# Designing a minibinder against a Micromonospora DUF3349 domain-containing protein

The binder covers a stretch of target helix, the loop that follows it, and a neighbouring patch with aromatic and acidic side chains. The target is a DUF3349 domain-containing protein from Micromonospora, and the binder is a 94-residue minibinder. All structures and binding effects described here are computed, and none is measured.

Target sequence: MLPSHLIRELETLRRAYPDGVPGEDYLPLLVVLWPDFSDRNLAAVVAELTQGHPVDVNHDATAAVAGRRRPPASDVERVRERLASAGYVVDDGETHE

Starting binder: SIFAEFLKKLAELLKGGPKTASEALDVLEEAASLVSEELLEIVERLKEEGLESPEDVSEAFVLALQASGYSSSDKKAFVEVYQAGIENFPVQSN

Folding the sequences together gives this model.
Amino acid sequence: MLPSHLIRELETLRRAYPDGVPGEDYLPLLVVLWPDFSDRNLAAVVAELTQGHPVDVNHDATAAVAGRRRPPASDVERVRERLASAGYVVDDGETHE
Amino acid sequence: SIFAEFLKKLAELLKGGPKTASEALDVLEEAASLVSEELLEIVERLKEEGLESPEDVSEAFVLALQASGYSSSDKKAFVEVYQAGIENFPVQSN
């Protein structure tokens, strides 16, 4: 179901959102994560985090990043800071490279 | 690649500053017509959807690229080029 190399990322996201992802953070979260994952991996990890469906996550991410549902930059930055405080590392992305 | 050439032409044509969905679709159509029948067909279908803003256009185009099997890297590159050309420069004034 979830590829094993995404487990560390999922654990970090769960650490940032131990009680679940609030509705107002969902689209900003997708915007923050978009550069760091392939479409497939983003859909998989966020669907697992939110107990949703990967197809729905993919459509939501497209709307948030490229479409009319783009969230305010302040919400994106707030979520980015929340992830950073939980240990999310964006400049490396993974263990290789 | 064909998609990289599409993006190169798109970036040049976006310098014209399209402001509406119709103008953005015309730019996409011109870039696509120079490089790919498949991309041109996608844009022609989008023109029938009644899209009302440049954001609606990019969302619909990305979804159509996904349905046609374009890679994640292609779609990310499109978003970067499109947003730089449409959303960051022409809407600077309030």

The binder meets this surface with its fourth and fifth helices. Each round edits the parent, meaning the best design so far. Target residues are always marked as such, and all others are the binder's.

1. What does S58W + E87W do? The pair is predicted to be damaging, so the parent stays. S58 hydrogen-bonds to the backbone of target A66, while E87 has no stable contact. The variant has no reliable placement, perhaps because tryptophan is too bulky for the serine's site, though either edit could be responsible.

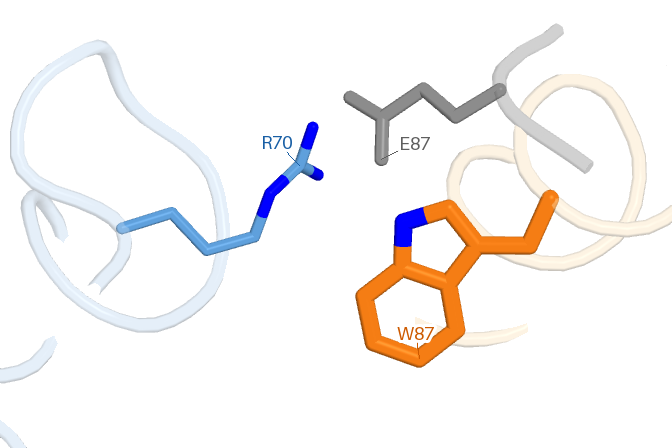
E87W beside target R70, with the old side chain gray, the new one orange and the target blue. Throughout, dashed lines are the polar contacts of just the one model drawn; the discussion ignores those that don't recur across predictions.

2. How does E55A + K75Q fare? It is predicted to be advantageous, and both edits carry forward. A55 keeps the glutamate's contact with target G67 but not target R68. Q75 replaces a salt bridge to target D39 with a hydrogen bond, and Q66 gains a hydrogen bond to target T62. Neither edit can be credited alone.

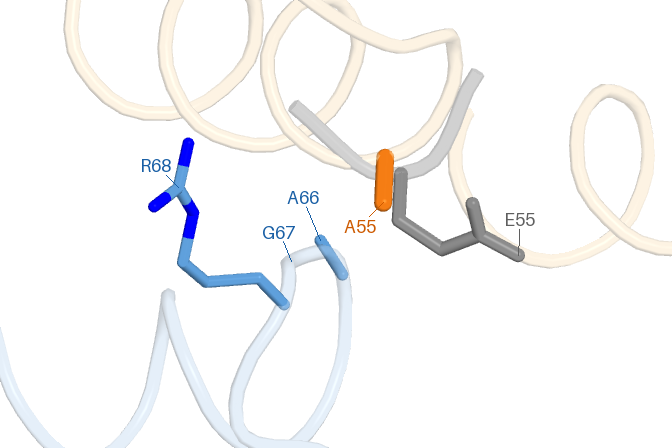
E55A with target A66, G67 and R68.

3. What follows from E59Y? This edit is predicted to be advantageous and joins the parent. Tyrosine still rests against target T62 and A63 but leaves target G67, and its ring may cover these small, uncharged residues better than glutamate does. In the binder's tail, F89 now meets target A66, V91 meets target P72, and Q92 pairs backbones with target R70. S72 loses its contact with target S38 and a hydrogen bond to target D39.

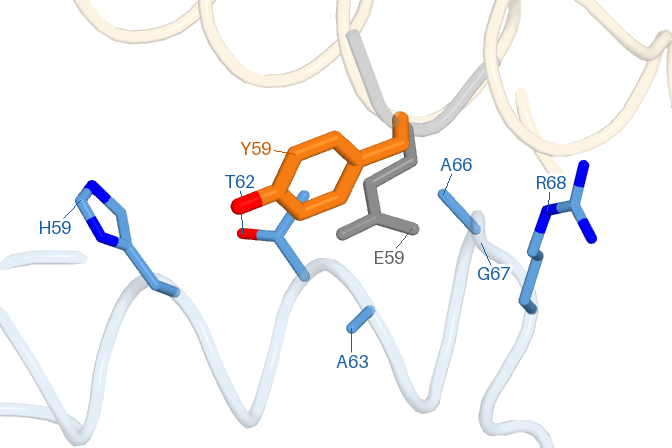
E59Y among target H59, T62, A63 and G67.

4. What about A55G + D56M? The combination is predicted to be severely damaging. In the parent, A55 lies against target G67 and R68, and D56 forms a salt bridge with that arginine. No dependable complex emerges afterwards. Methionine cannot pair charges, and glycine may loosen the helix.

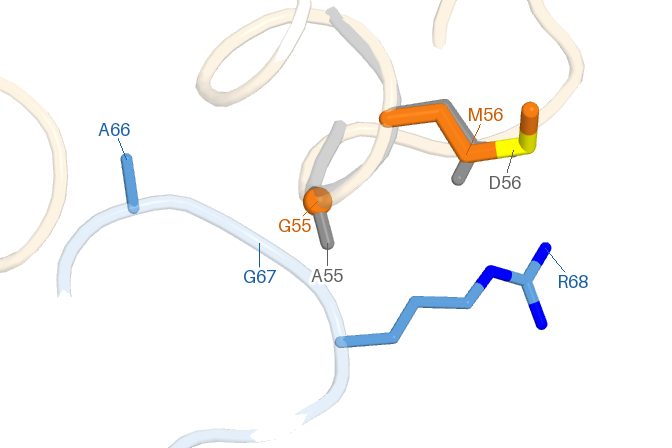
A55G + D56M on the parent's pose, near target A66, G67 and R68.

5. How does the parent respond to D56S + N94E? The change is predicted to be very damaging, leaving the binding geometry uncertain. Serine gives up the salt bridge to target R68. N94, the last residue, touches target E24 and hydrogen-bonds to its backbone, so a glutamate there may be repelled.

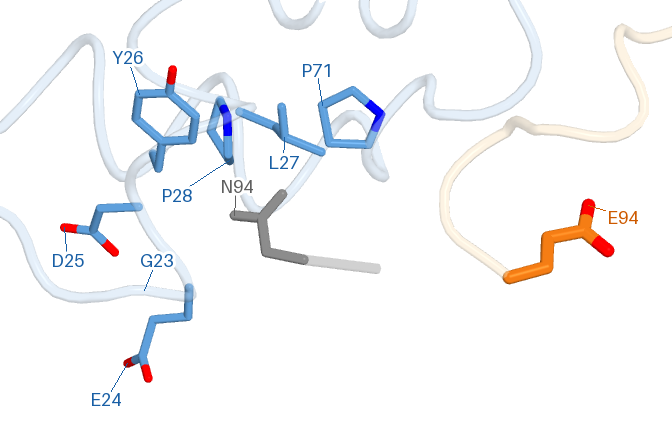
N94E on the parent's pose, near target G23, E24 and D25.

6. What happens with Y59I + L63Y? Together they are predicted to be highly damaging. Y59 covers target T62 and A63, and L63 sits against target H59 and T62. The variant finds no convincing fit, possibly because moving the ring one helical turn spoils the match between the surfaces.

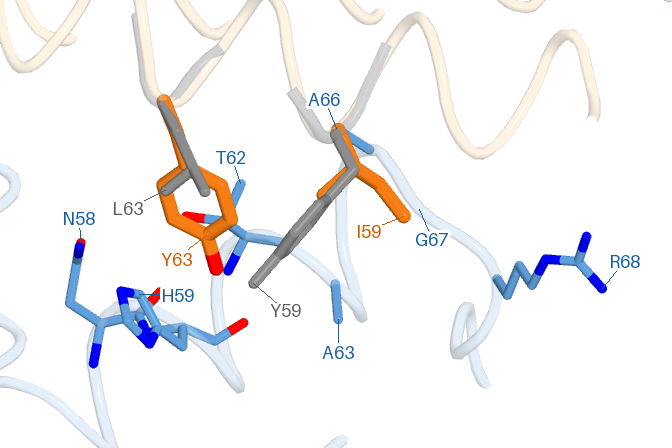
Y59I + L63Y on the parent's pose, facing target H59, T62 and A63.

7. Where does E52L + D56Y lead? It is predicted to be severely damaging, with no trustworthy bound structure. E52, in a loop, only grazes target R68, whereas D56 forms a salt bridge with it. Removing both acids plausibly leaves the arginine without a partner.

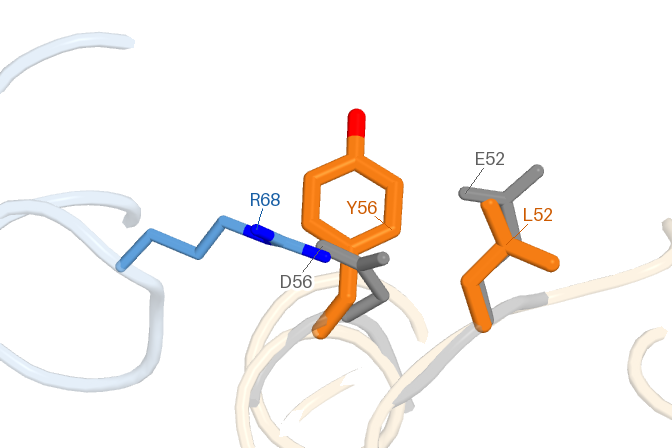
E52L + D56Y on the parent's pose, beside target R68.

8. What is the effect of D56E + Y59L? This pair is predicted to be strongly damaging, and the binder cannot be placed reliably. Glutamate keeps the charge that pairs with target R68 but reaches farther, while leucine removes the ring from target T62 and A63. Reach, shape or both may matter.

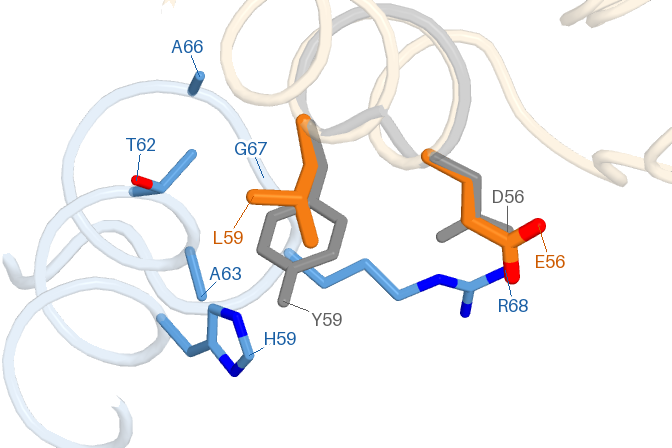
D56E + Y59L on the parent's pose, with target T62, A63 and R68.

9. How does S58V + V79M turn out? The result is predicted to be very damaging, with no settled placement. Valine lacks the hydroxyl that S58 offers to the backbone of target A66. V79 only brushes target W34, V65 and A66, and a longer methionine might crowd them.

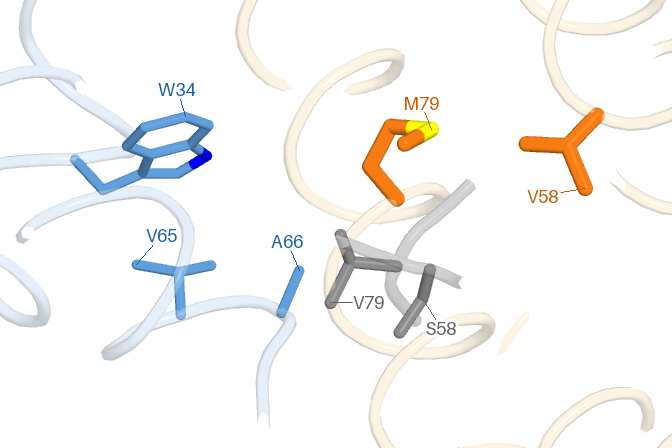
S58V + V79M with target W34, V65 and A66.

10. What does Q66S do? On its own, it is predicted to be severely damaging. Q66 lies against target D39 and hydrogen-bonds to target N58 and T62, linking the two parts of the site. Serine yields no credible complex, probably because it is too short to span them.

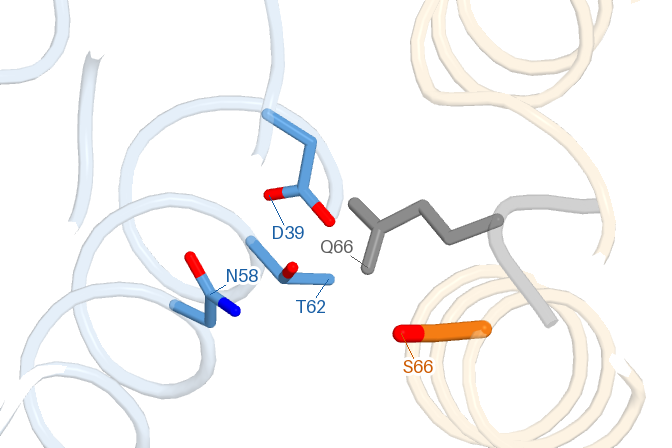
Q66S with target D39, N58 and T62.

11. What comes of D56E + N94V? These edits are predicted to be highly damaging and leave the docking unresolved. The longer acid may meet target R68 poorly, and valine cannot reproduce asparagine's hydrogen bond to the backbone of target E24. Their effects cannot be separated.

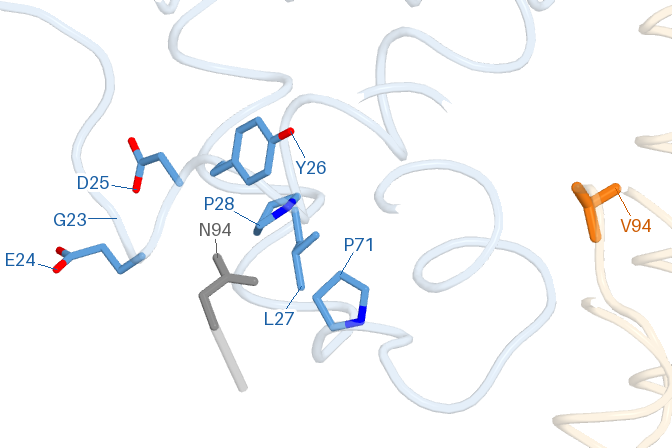
N94V on the parent's pose, near target G23, E24 and D25.

12. How does D56P + N94E fare? It is predicted to be strongly damaging, with no reliable arrangement of the chains. Proline removes the charge facing target R68 and may distort the fourth helix, while E94 would bring a like charge close to target E24.

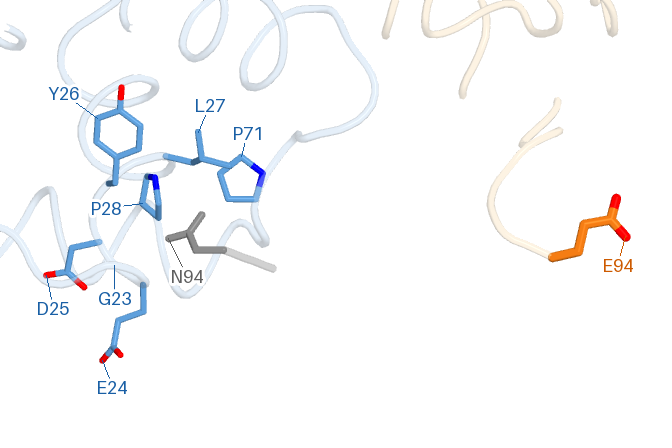
N94E overlaid on the parent's pose, with target E24, D25 and P71.

13. What happens with V91Y? The edit is predicted to be tolerated, with essentially no change, and the parent is retained. V91 touches target R70, P71 and P72, but tyrosine makes no lasting contact. F89 also leaves target A66, and Q92 loses its backbone bond to target R70. These tail contacts therefore seem dispensable.

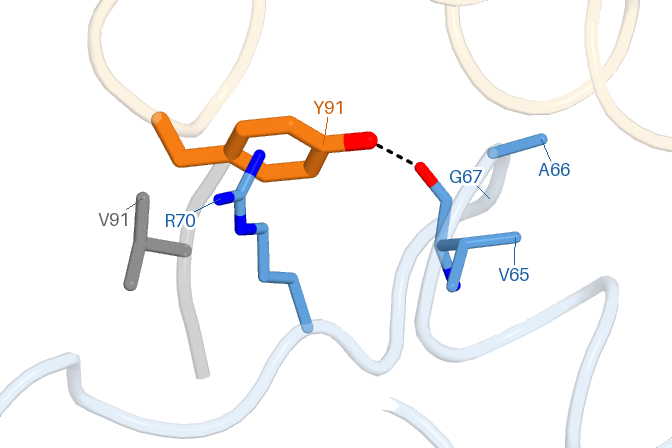
V91Y with the parent laid onto the new pose, near target V65, A66, G67 and R70.

14. What about E52Q + Y59L? The pair is predicted to be very damaging, and no clear binding mode remains. E52 makes only glancing contact with target R68, so losing the ring over target T62 and A63 seems the likelier cause, although the lost charge could contribute.

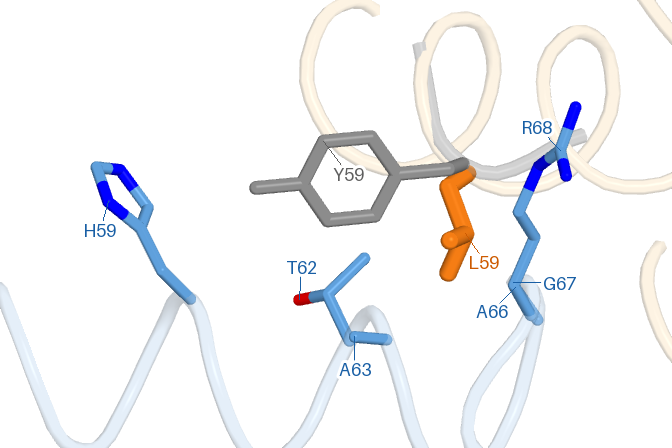
Y59L on the parent's pose, facing target H59, T62 and A63.

15. What is the effect of A55E? Restoring glutamate is predicted to be tolerated but neutral, so A55 stays. Both residues lie against target G67 and R68. S72 regains target S38 and E87 forms a salt bridge with target R70, while the contacts gained by F89, V91 and Q92 in round 3 disappear. Alanine itself appears to offer little in this parent.

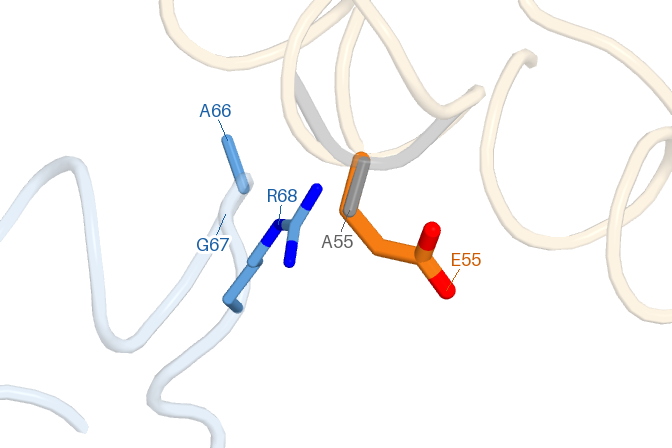
A55E with target A66, G67 and R68.

16. Where does S73Y + Q83R lead? The combination is predicted to be advantageous and becomes the parent. Position 73 has no stable contact before or after. Q83 hydrogen-bonds to target R70 and the backbone of target V65, whereas R83 rests against target R70 despite their like charges. E87 gains a salt bridge to that arginine, perhaps offsetting the repulsion, and the tail contacts from round 3 are lost. The contacts do not clearly explain the gain or assign it to either edit.

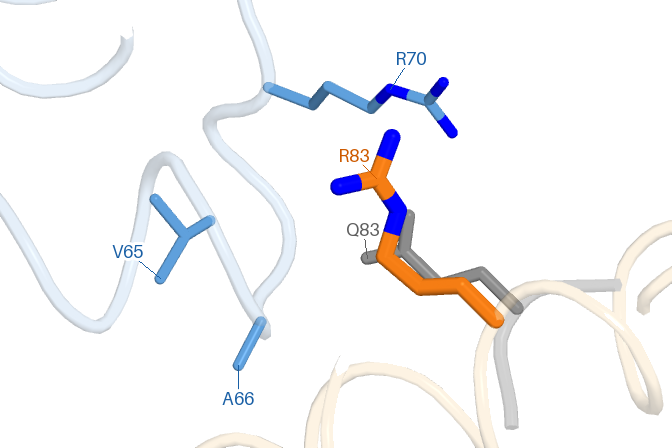
Q83R with target V65, A66 and R70.

17. How does Y59N + Q66S turn out? It is predicted to be severely damaging, without a dependable complex. Asparagine offers target T62 and A63 less surface than tyrosine, and serine probably cannot reach target N58 and T62. Round 10 suggests that Q66S could account for this alone.

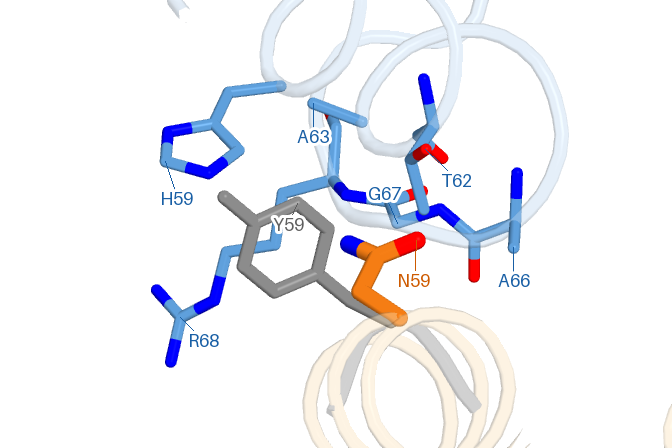
Y59N on the parent's pose, facing target H59, T62 and A63.

18. What follows from S72V? This single edit is predicted to be highly damaging, and the parent stands. S72 nestles against target S38 and hydrogen-bonds to the backbone of target D39. With valine the placement becomes uncertain, plausibly because a branched, nonpolar group replaces a small hydrogen-bonding one.

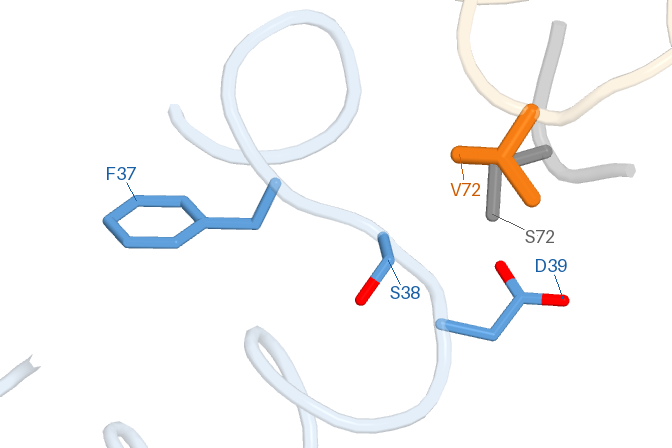
S72V with target F37, S38 and D39.

The best design overall comes from round 16 and carries E55A + E59Y + S73Y + K75Q + Q83R. It is predicted to be far better than the starting binder, and its interface is modelled with confidence.

Final binder: SIFAEFLKKLAELLKGGPKTASEALDVLEEAASLVSEELLEIVERLKEEGLESPADVSYAFVLALQASGYSSYDQKAFVEVYRAGIENFPVQSN

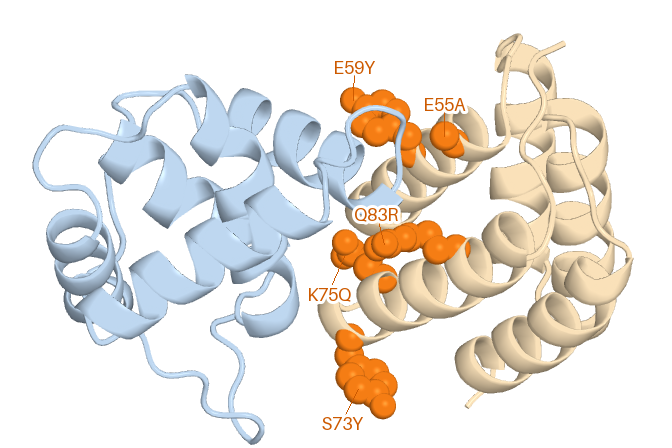
The whole final complex, with the target pale blue, the binder pale orange and the side chains that differ from the start as orange spheres.

On the binder's fourth helix, the predictions favor a long polar Q66 reaching target N58 and T62, and an aromatic Y59 over target T62 and A63, with nonpolar V62 and L63 alongside. They also favor keeping the short acid D56 opposite target R68 and the small hydroxyl of S58 at the backbone of target A66, although these positions are only edited in pairs.

On the fifth helix, they favor a small polar S72 at the backbone of target D39. The best model also has Q75 hydrogen-bonding to target D39, K76 bonding to the backbone of target W34, P35 and F37, and R83 with E87 around target R70. Position 55 accepts alanine or glutamate, and position 91 valine or tyrosine. The predictions argue most directly against shortening Q66 or putting valine at 72, and more tentatively against replacing D56, enlarging S58, or trading Y59 for leucine, isoleucine or asparagine.